Variants of a minibinder against a CopC domain-containing protein

The target is a CopC domain-containing protein with the sequence: MPFRSRPPIKLATFAFALGTLALATAVEAHPRLVASSPAANGTIASTNELKLTFSEALVAQFSGMNVLMTDMPGMKMTSPMSVGAVTSTVAADGKTLVGTLKTPLPAGTYTLGWHAVTADTHRVEGSYSFTVK

The starting design is a 79-residue minibinder: MIVEEDFLQKTDLKGRIHRFDYIIKLENGKYLPYALASHYDGDNVMSWSLEPSEGQDSLDDALKVLETVFDNFVGMFDN

Structure prediction before any mutation:
Amino acid sequence: MPFRSRPPIKLATFAFALGTLALATAVEAHPRLVASSPAANGTIASTNELKLTFSEALVAQFSGMNVLMTDMPGMKMTSPMSVGAVTSTVAADGKTLVGTLKTPLPAGTYTLGWHAVTADTHRVEGSYSFTVK
Amino acid sequence: MIVEEDFLQKTDLKGRIHRFDYIIKLENGKYLPYALASHYDGDNVMSWSLEPSEGQDSLDDALKVLETVFDNFVGMFDN
């Protein structure tokens, strides 16, 4: 009987963007993710809408997100599965990236990856996990 | 030890084929379902391996997990 070993787990990509050399007095020169729906490590009901709010205004054309399913109830995937295209727009506040899926996410565990370009020309990216019940 | 080996399959309205090739192992009194999930869209094939998050108390329970996960898998392509 062949013995199976598990492949290594994919790791999250991490990026750090530096703010300006500010002559400015603002402590918030560095863009960052300040709120999200779903929350990092949160559990939510099924949804087709994802919201990421940043500390600075976004350039919509260069910002986006993707969603990968990593677990289904009772079974885990050995490699992540794309849930399909996420259509991204920037909300009226200029700071919230809104992702829309064609169908609501089924129950499972997901990784949301995002990239954003802010008005001060920084590109930032990150990822986090959430669960749909 | 492998106590069941079979498949689940569905052809959707767009002619795409969704398939789990599965086995169920019995180990330490628990039923452990494993599957290879395949999606066929013409000549394009994508596959994912699935392993159990936990053991089940009966063969029927393991089959129910596989059926539920299969239905969710198929549903992810309904767009």

Structures and outcomes alike are computed rather than measured, each effect coming from a comparison of predicted interfaces.

The first mutant carries A35K, which is predicted to lower binding sharply. The binder's Ala35, on strand 3, just grazes target Met75, and with lysine in its place the complex cannot be modelled reliably. A long, charged side chain probably finds too little room so close to the nonpolar methionine. The starting design remains the current lead.

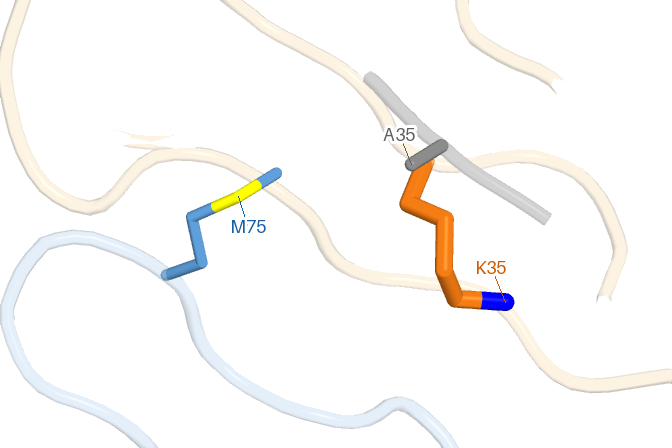
A35K beside target Met75, with the mutant laid onto the earlier pose and, as in all close-ups, the old side chain gray, the new one orange and target residues blue. These views use one predicted model apiece and draw its polar contacts as dashes; the text counts only contacts that most of the models share.

The F73P mutant should bind the target less tightly than the current lead, and is set aside. Phe73, on the binder's helix, rests against target Met72 and Met81, whereas the proline mutant has no dependable placement on the target. Proline removes an aromatic ring well suited to methionine and also tends to break helices, so either effect could be responsible.

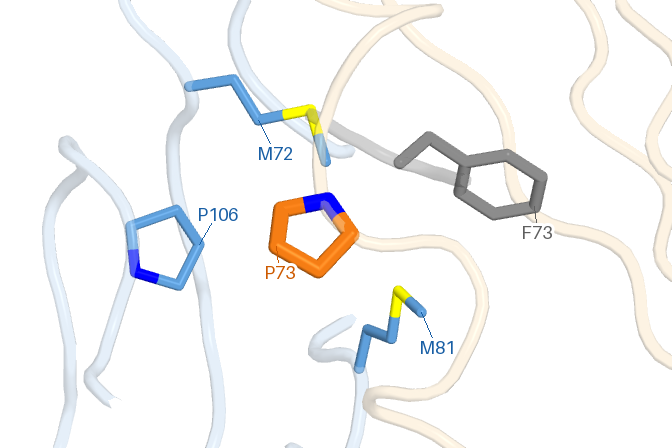
F73P laid onto the earlier pose, with target Met72, Met81 and Pro106.

For P52K, the predicted consequence for complex formation is a large loss. The binder's Pro52, on strand 4, only brushes target Gly74 and Met75, yet lysine leaves the binding mode uncertain. Such light contacts do not explain so large an effect; proline may instead help hold the local backbone in shape. Pro52 stays.

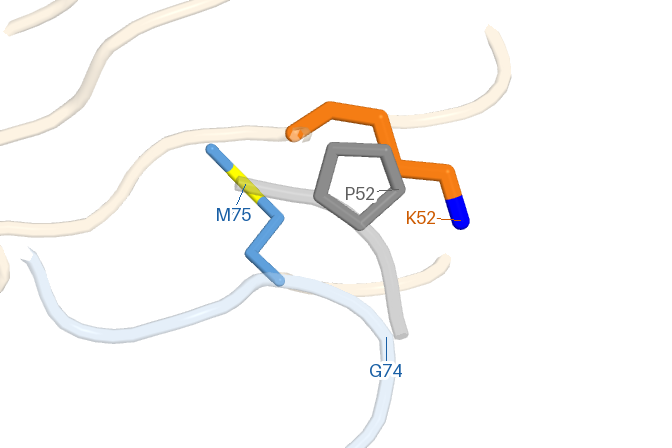
P52K near target Gly74 and Met75.

Looking at L50Y, the computed verdict on binding is strongly unfavorable. Leu50 projects from the binder's strand 4 against target Met75 and Met77, and no convincing complex emerges with tyrosine. The space beside these methionines probably suits a branched aliphatic group better than a larger, rigid ring with a polar tip. The change is dropped.

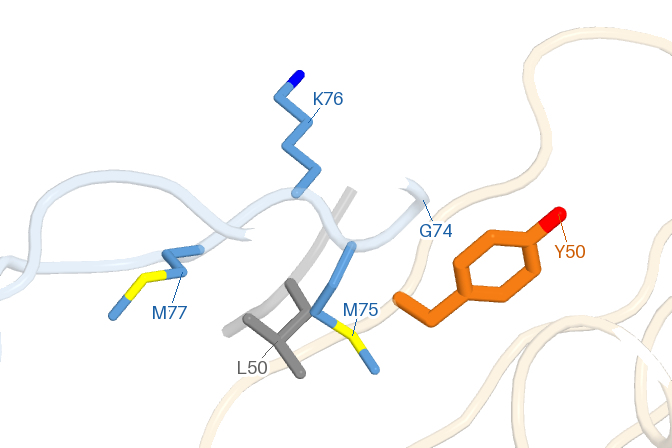
L50Y with target Gly74, Met75, Lys76 and Met77.

Here S49G raises predicted binding. Ser49, on the binder's strand 4, lies against target Thr78 and hydrogen bonds to it through the main chain. Glycine gives up the packing but keeps the hydrogen bonding, which needs no side chain on the binder. Removing the serine may let the two backbones settle together more comfortably. This mutant becomes the current lead.

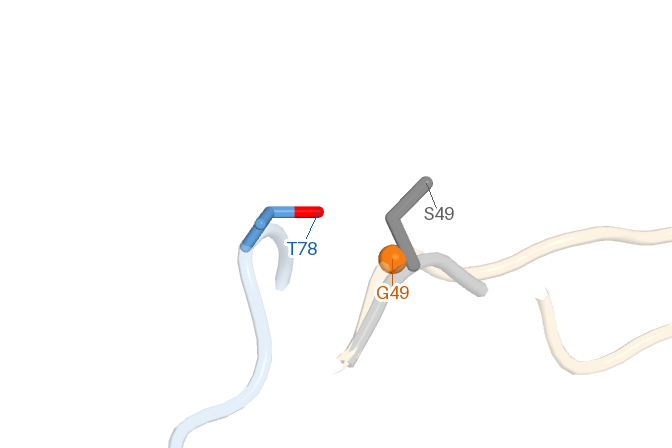
S49G opposite target Thr78.

The G49N mutant should bind less tightly than the new lead. Asparagine restores packing against target Thr78 and preserves the main-chain hydrogen bonds that glycine makes. Since serine and asparagine both touch Thr78 and both trail glycine, a side chain here appears to be more obstacle than help. Gly49 is carried forward.

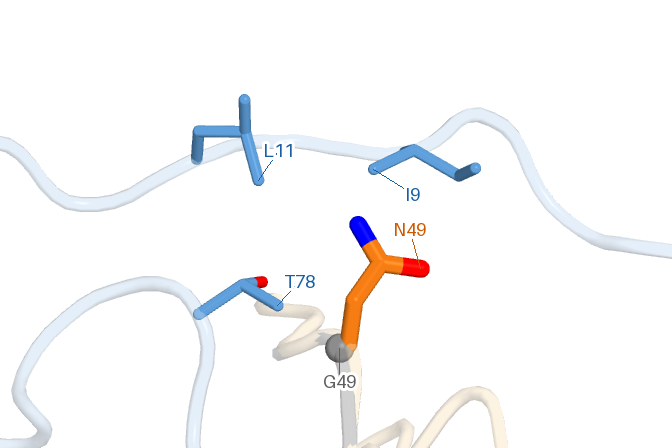
G49N with target Ile9, Leu11 and Thr78, the old binder laid onto the new pose.

The modelled consequence of V69A is a gain in binding. Alanine, like valine, reaches from the binder's helix to target Met72 and Met75. New contacts appear around it: binder Leu50 meets target Met72, binder Ser53 gains a hydrogen bond to the backbone of target Gly74, and binder Asn72 rests on target Pro73. The smaller side chain seems to let the target's loop sit closer. V69A joins S49G in the current lead.

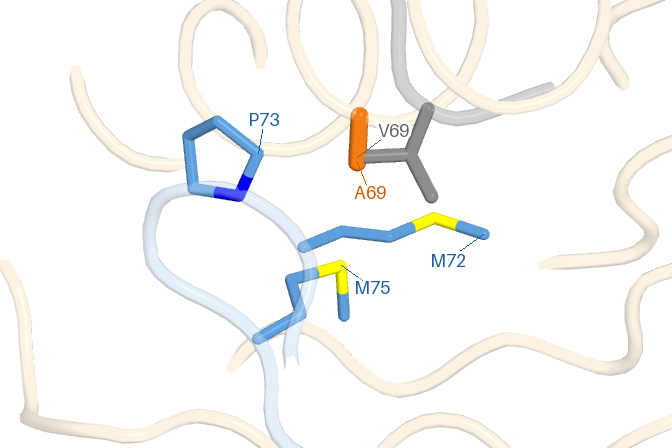
V69A with target Met72, Pro73 and Met75.

For W48Y, the predicted verdict on binding is neutral. On the binder's strand 4, tyrosine covers target Met77 and Met81 as tryptophan does, suggesting that either aromatic ring will serve. The recently gained contacts of binder Ser53 with target Gly74 and binder Asn72 with target Pro73 lapse without evident cost. Trp48 is retained.

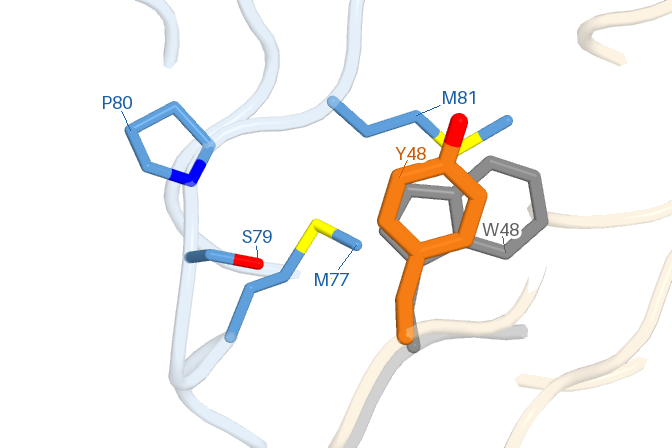
W48Y with target Met77, Ser79, Pro80 and Met81.

Here N72S raises predicted binding by a wide margin. Asn72, on the binder's helix, touches target Pro73 and Pro106 and hydrogen bonds to the backbone of target Ala107. Serine lets go of Pro106 but keeps the rest, while binder Ser53 comes to lie against target Lys76. A shorter polar group plausibly supplies the hydrogen bond with less crowding. The current lead now carries S49G, V69A and N72S.

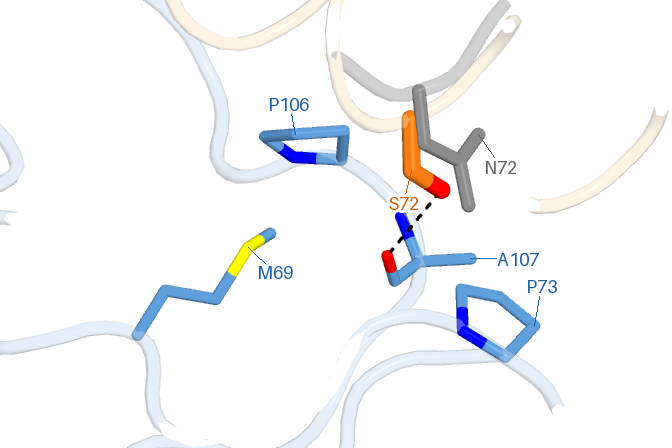
N72S with target Met69, Pro73, Pro106 and Ala107.

The S72F mutant should bind far less tightly than the current lead. Phenylalanine spreads over target Met69, Met72, Pro73, Pro106 and Ala107, but cannot make serine's hydrogen bond. Elsewhere, binder Pro33, Ser53 and Thr68 lose their packing against target Met75, Lys76 and Pro73, respectively. The ring probably acts as a wedge, gaining local contact at the expense of the wider fit. Ser72 stays.

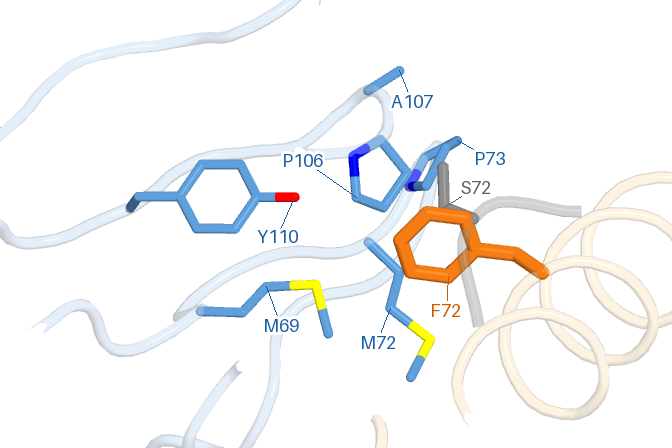
S72F among target Met69, Met72, Pro73, Pro106, Ala107 and Tyr110.

With S72M, the expected consequence for complex formation is a large loss. The new methionine touches target Met72, Pro73, Pro106 and Ala107 but forfeits the hydrogen bond to Ala107. Binder Leu50 also parts from target Met72, and binder Ser53 loses a hydrogen bond to target Gly74 and its packing on Lys76. Even flexible nonpolar bulk seems a poor substitute for a small hydroxyl, and serine is kept.

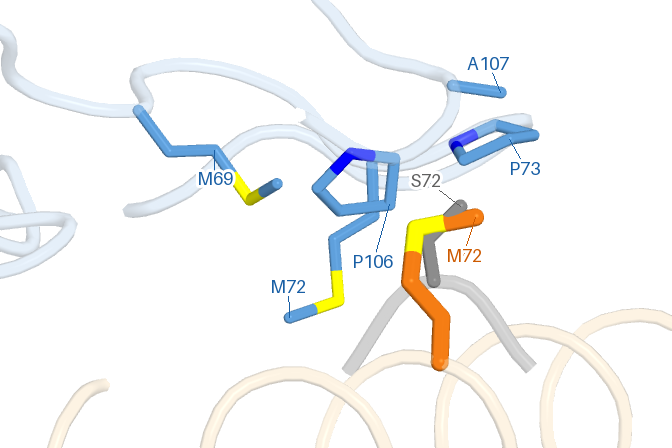
S72M among target Met69, Met72, Pro73, Pro106 and Ala107.

Looking at S53A, the computed verdict on binding is neutral. Ser53 sits in a binder loop, where its hydroxyl bonds to the backbone of target Gly74 and Met75. Alanine loses those bonds and the contact with target Lys76, but still lies against Gly74 and pairs with it backbone to backbone. The hydroxyl apparently adds little, perhaps because water is an equally good partner. The lead is unchanged.

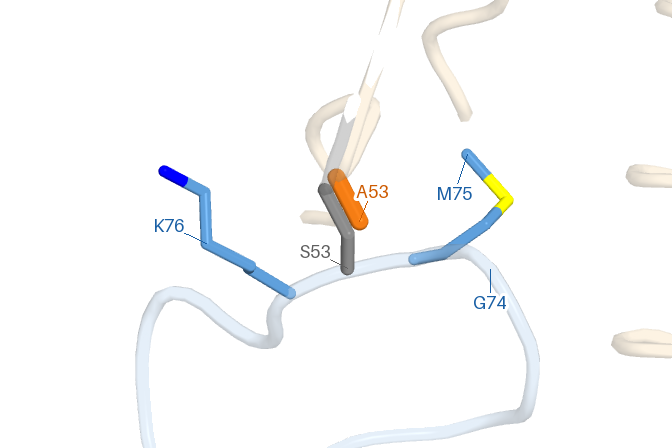
S53A with target Gly74, Met75 and Lys76.

Here A35W greatly lowers predicted binding. Where the binder's Ala35 makes only glancing contact with target Met75, tryptophan leaves no trustworthy model of the complex. Charged lysine and aromatic tryptophan fare alike at this strand position, which points to size as the shared problem, whether at the interface or within the binder's own fold. Ala35 is kept.

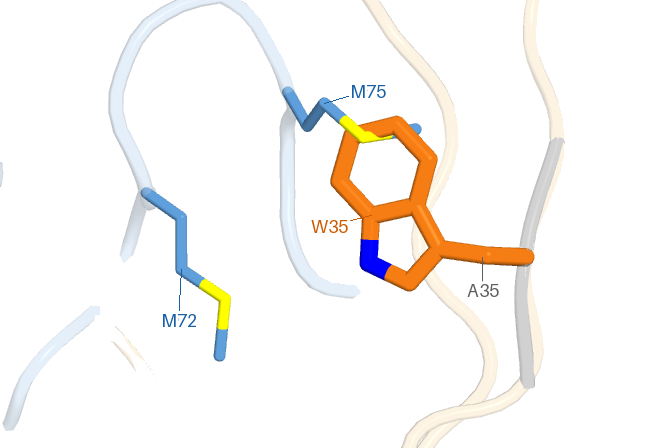
A35W laid onto the earlier pose, with target Met72 and Met75.

The L66S mutant should bind about as well as the current lead. Leu66, on the binder's helix, leans on target Met75, while serine makes no lasting contact with the target. Binder Pro33, Leu50 and Ala69 also border that methionine and probably make Leu66 dispensable. The change is not adopted.

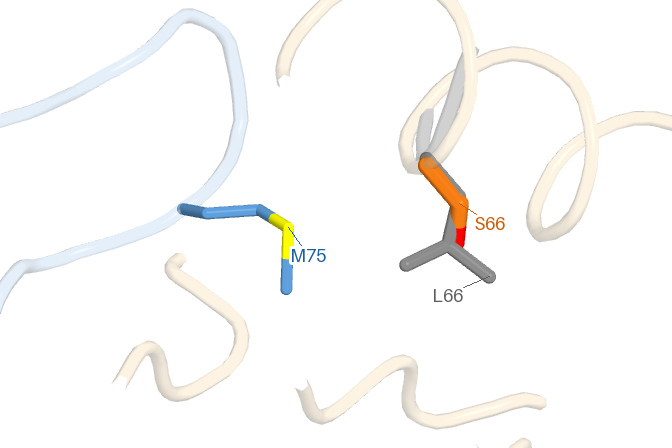
L66S near target Met75.

For D78N, the predicted consequence for complex formation is no real difference. Aspartate and asparagine, in the binder's terminal loop, both merely skim target Thr103, so the charge seems unimportant at this edge. Binder Ser53 loses its packing against target Lys76 with no apparent penalty. Asp78 remains.

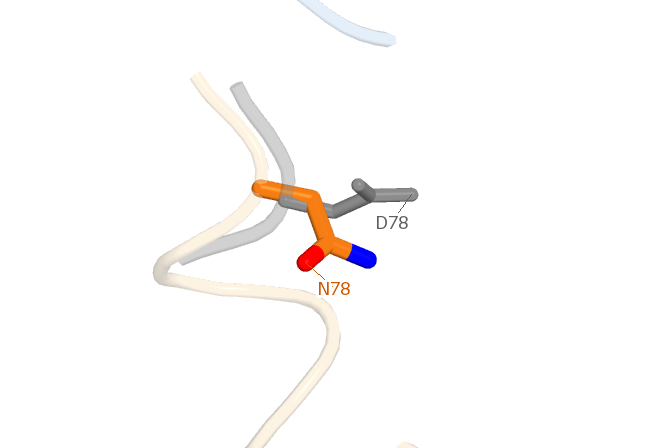
D78N, with no target residue close enough to be drawn.

Turning to L66K, the modelled verdict on binding is neutral. Lysine scarcely reaches target Met75, against which leucine rests, and the neighboring binder Val65 also slips off that methionine. Together with the serine mutant, this suggests that the position need not be hydrophobic. The lead keeps Leu66.

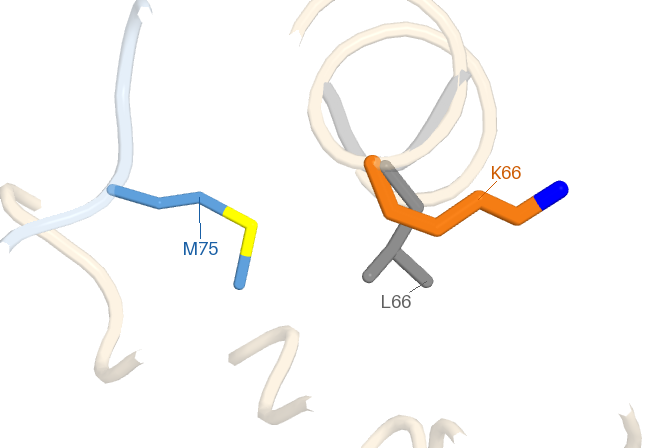
L66K near target Met75.

Here W48L keeps predicted binding steady. Leucine holds on to target Met77 but not Met81, which binder Met46 now contacts instead. Binder Glu51 and Ser53 lose their packing against target Thr78 and Lys76, respectively. Met46 may compensate for the missing ring, so a nonpolar side chain seems sufficient at binder position 48. Tryptophan stays in the lead.

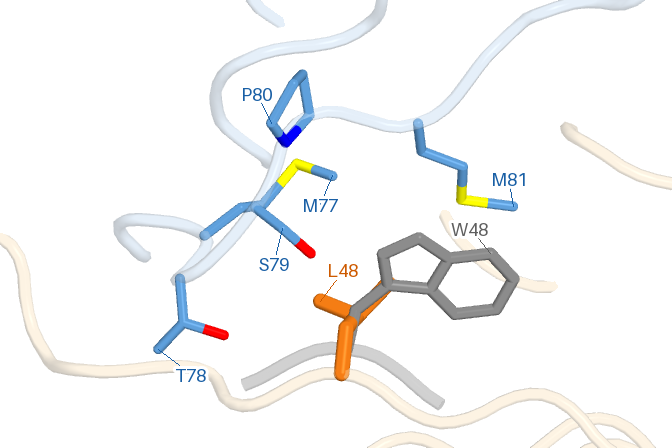
W48L with target Met77, Thr78, Ser79, Pro80 and Met81.

The S53K mutant should hold the target about as tightly as the current lead. Lysine trades serine's hydroxyl bonds and its contact with target Lys76 for a salt bridge with target Asp71 and packing against Asp71 and Met75. The cost of stripping water from the charges may offset the bridge. Serine, alanine and lysine all keep the main-chain bond to target Gly74, which may be what matters here. Ser53 is retained.

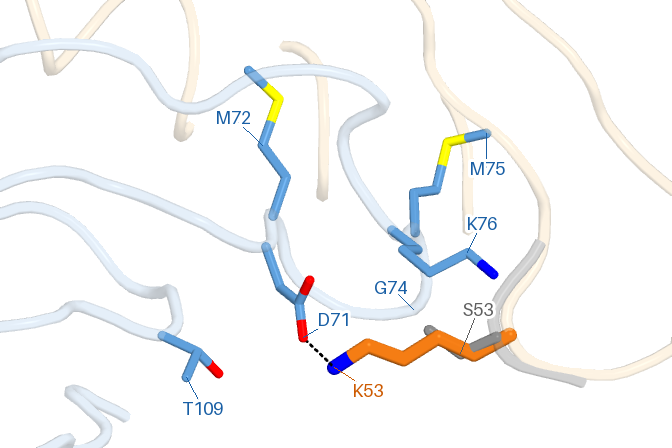
S53K with target Asp71, Met72, Gly74, Met75, Lys76 and Thr109.

The computed consequence of P33V for complex formation is essentially none. Valine, on the binder's strand 3, meets target Met75 just as proline does, although binder Val65 and Leu66 lose their packing against it. One compact nonpolar residue seems able to stand in for another, and the lead keeps Pro33.

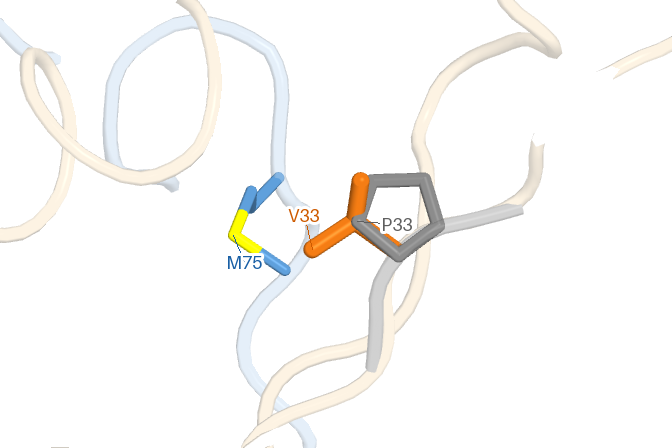
P33V beside target Met75.

The best design of the series combines S49G, V69A and N72S, and is predicted to bind far better than the start, through a confidently modelled interface. Its sequence is: MIVEEDFLQKTDLKGRIHRFDYIIKLENGKYLPYALASHYDGDNVMSWGLEPSEGQDSLDDALKVLETAFDSFVGMFDN

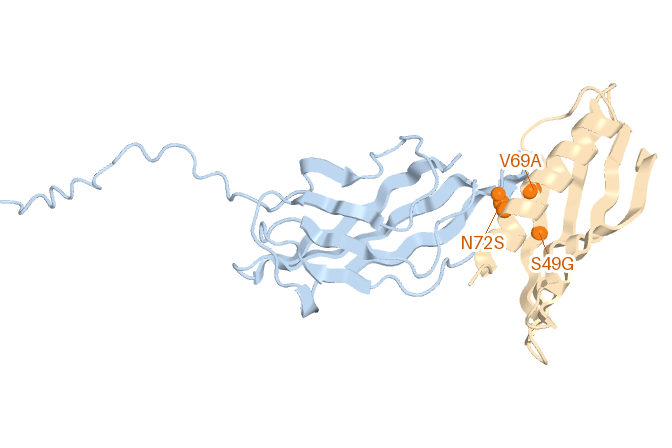
The whole final complex, with the target pale blue, the binder pale orange and the side chains that differ from the start as orange spheres.

The predictions favor a binder that pairs with the target's backbone and fits closely around its methionine-rich stretch from Met72 to Met81. Binder residues 49, 51 and 53 make main-chain hydrogen bonds to target Thr78, Lys76 and Gly74, with glycine preferred at 49. Nonpolar side chains cover the methionines: leucine is favored at binder position 50, and tryptophan, tyrosine or leucine serves at 48. Binder Phe73 also appears valuable, though it is compared only with proline, and binder Met76 and Phe77 add packing that no mutant tests.

On the binder's helix, the predictions favor small residues: alanine at 69, and at 72 a serine that can hydrogen bond to the backbone of target Ala107. They also favor keeping the binder's Ala35 and Pro52, however slight their contacts look. Binder positions 33, 53, 66 and 78 tolerate the changes tried. The things to avoid are bulk at 35 and 72, a side chain at 49, tyrosine at 50, lysine at 52 and proline at 73. Against this target, the predicted gains come from trimming side chains while preserving hydrogen bonds to the target's backbone.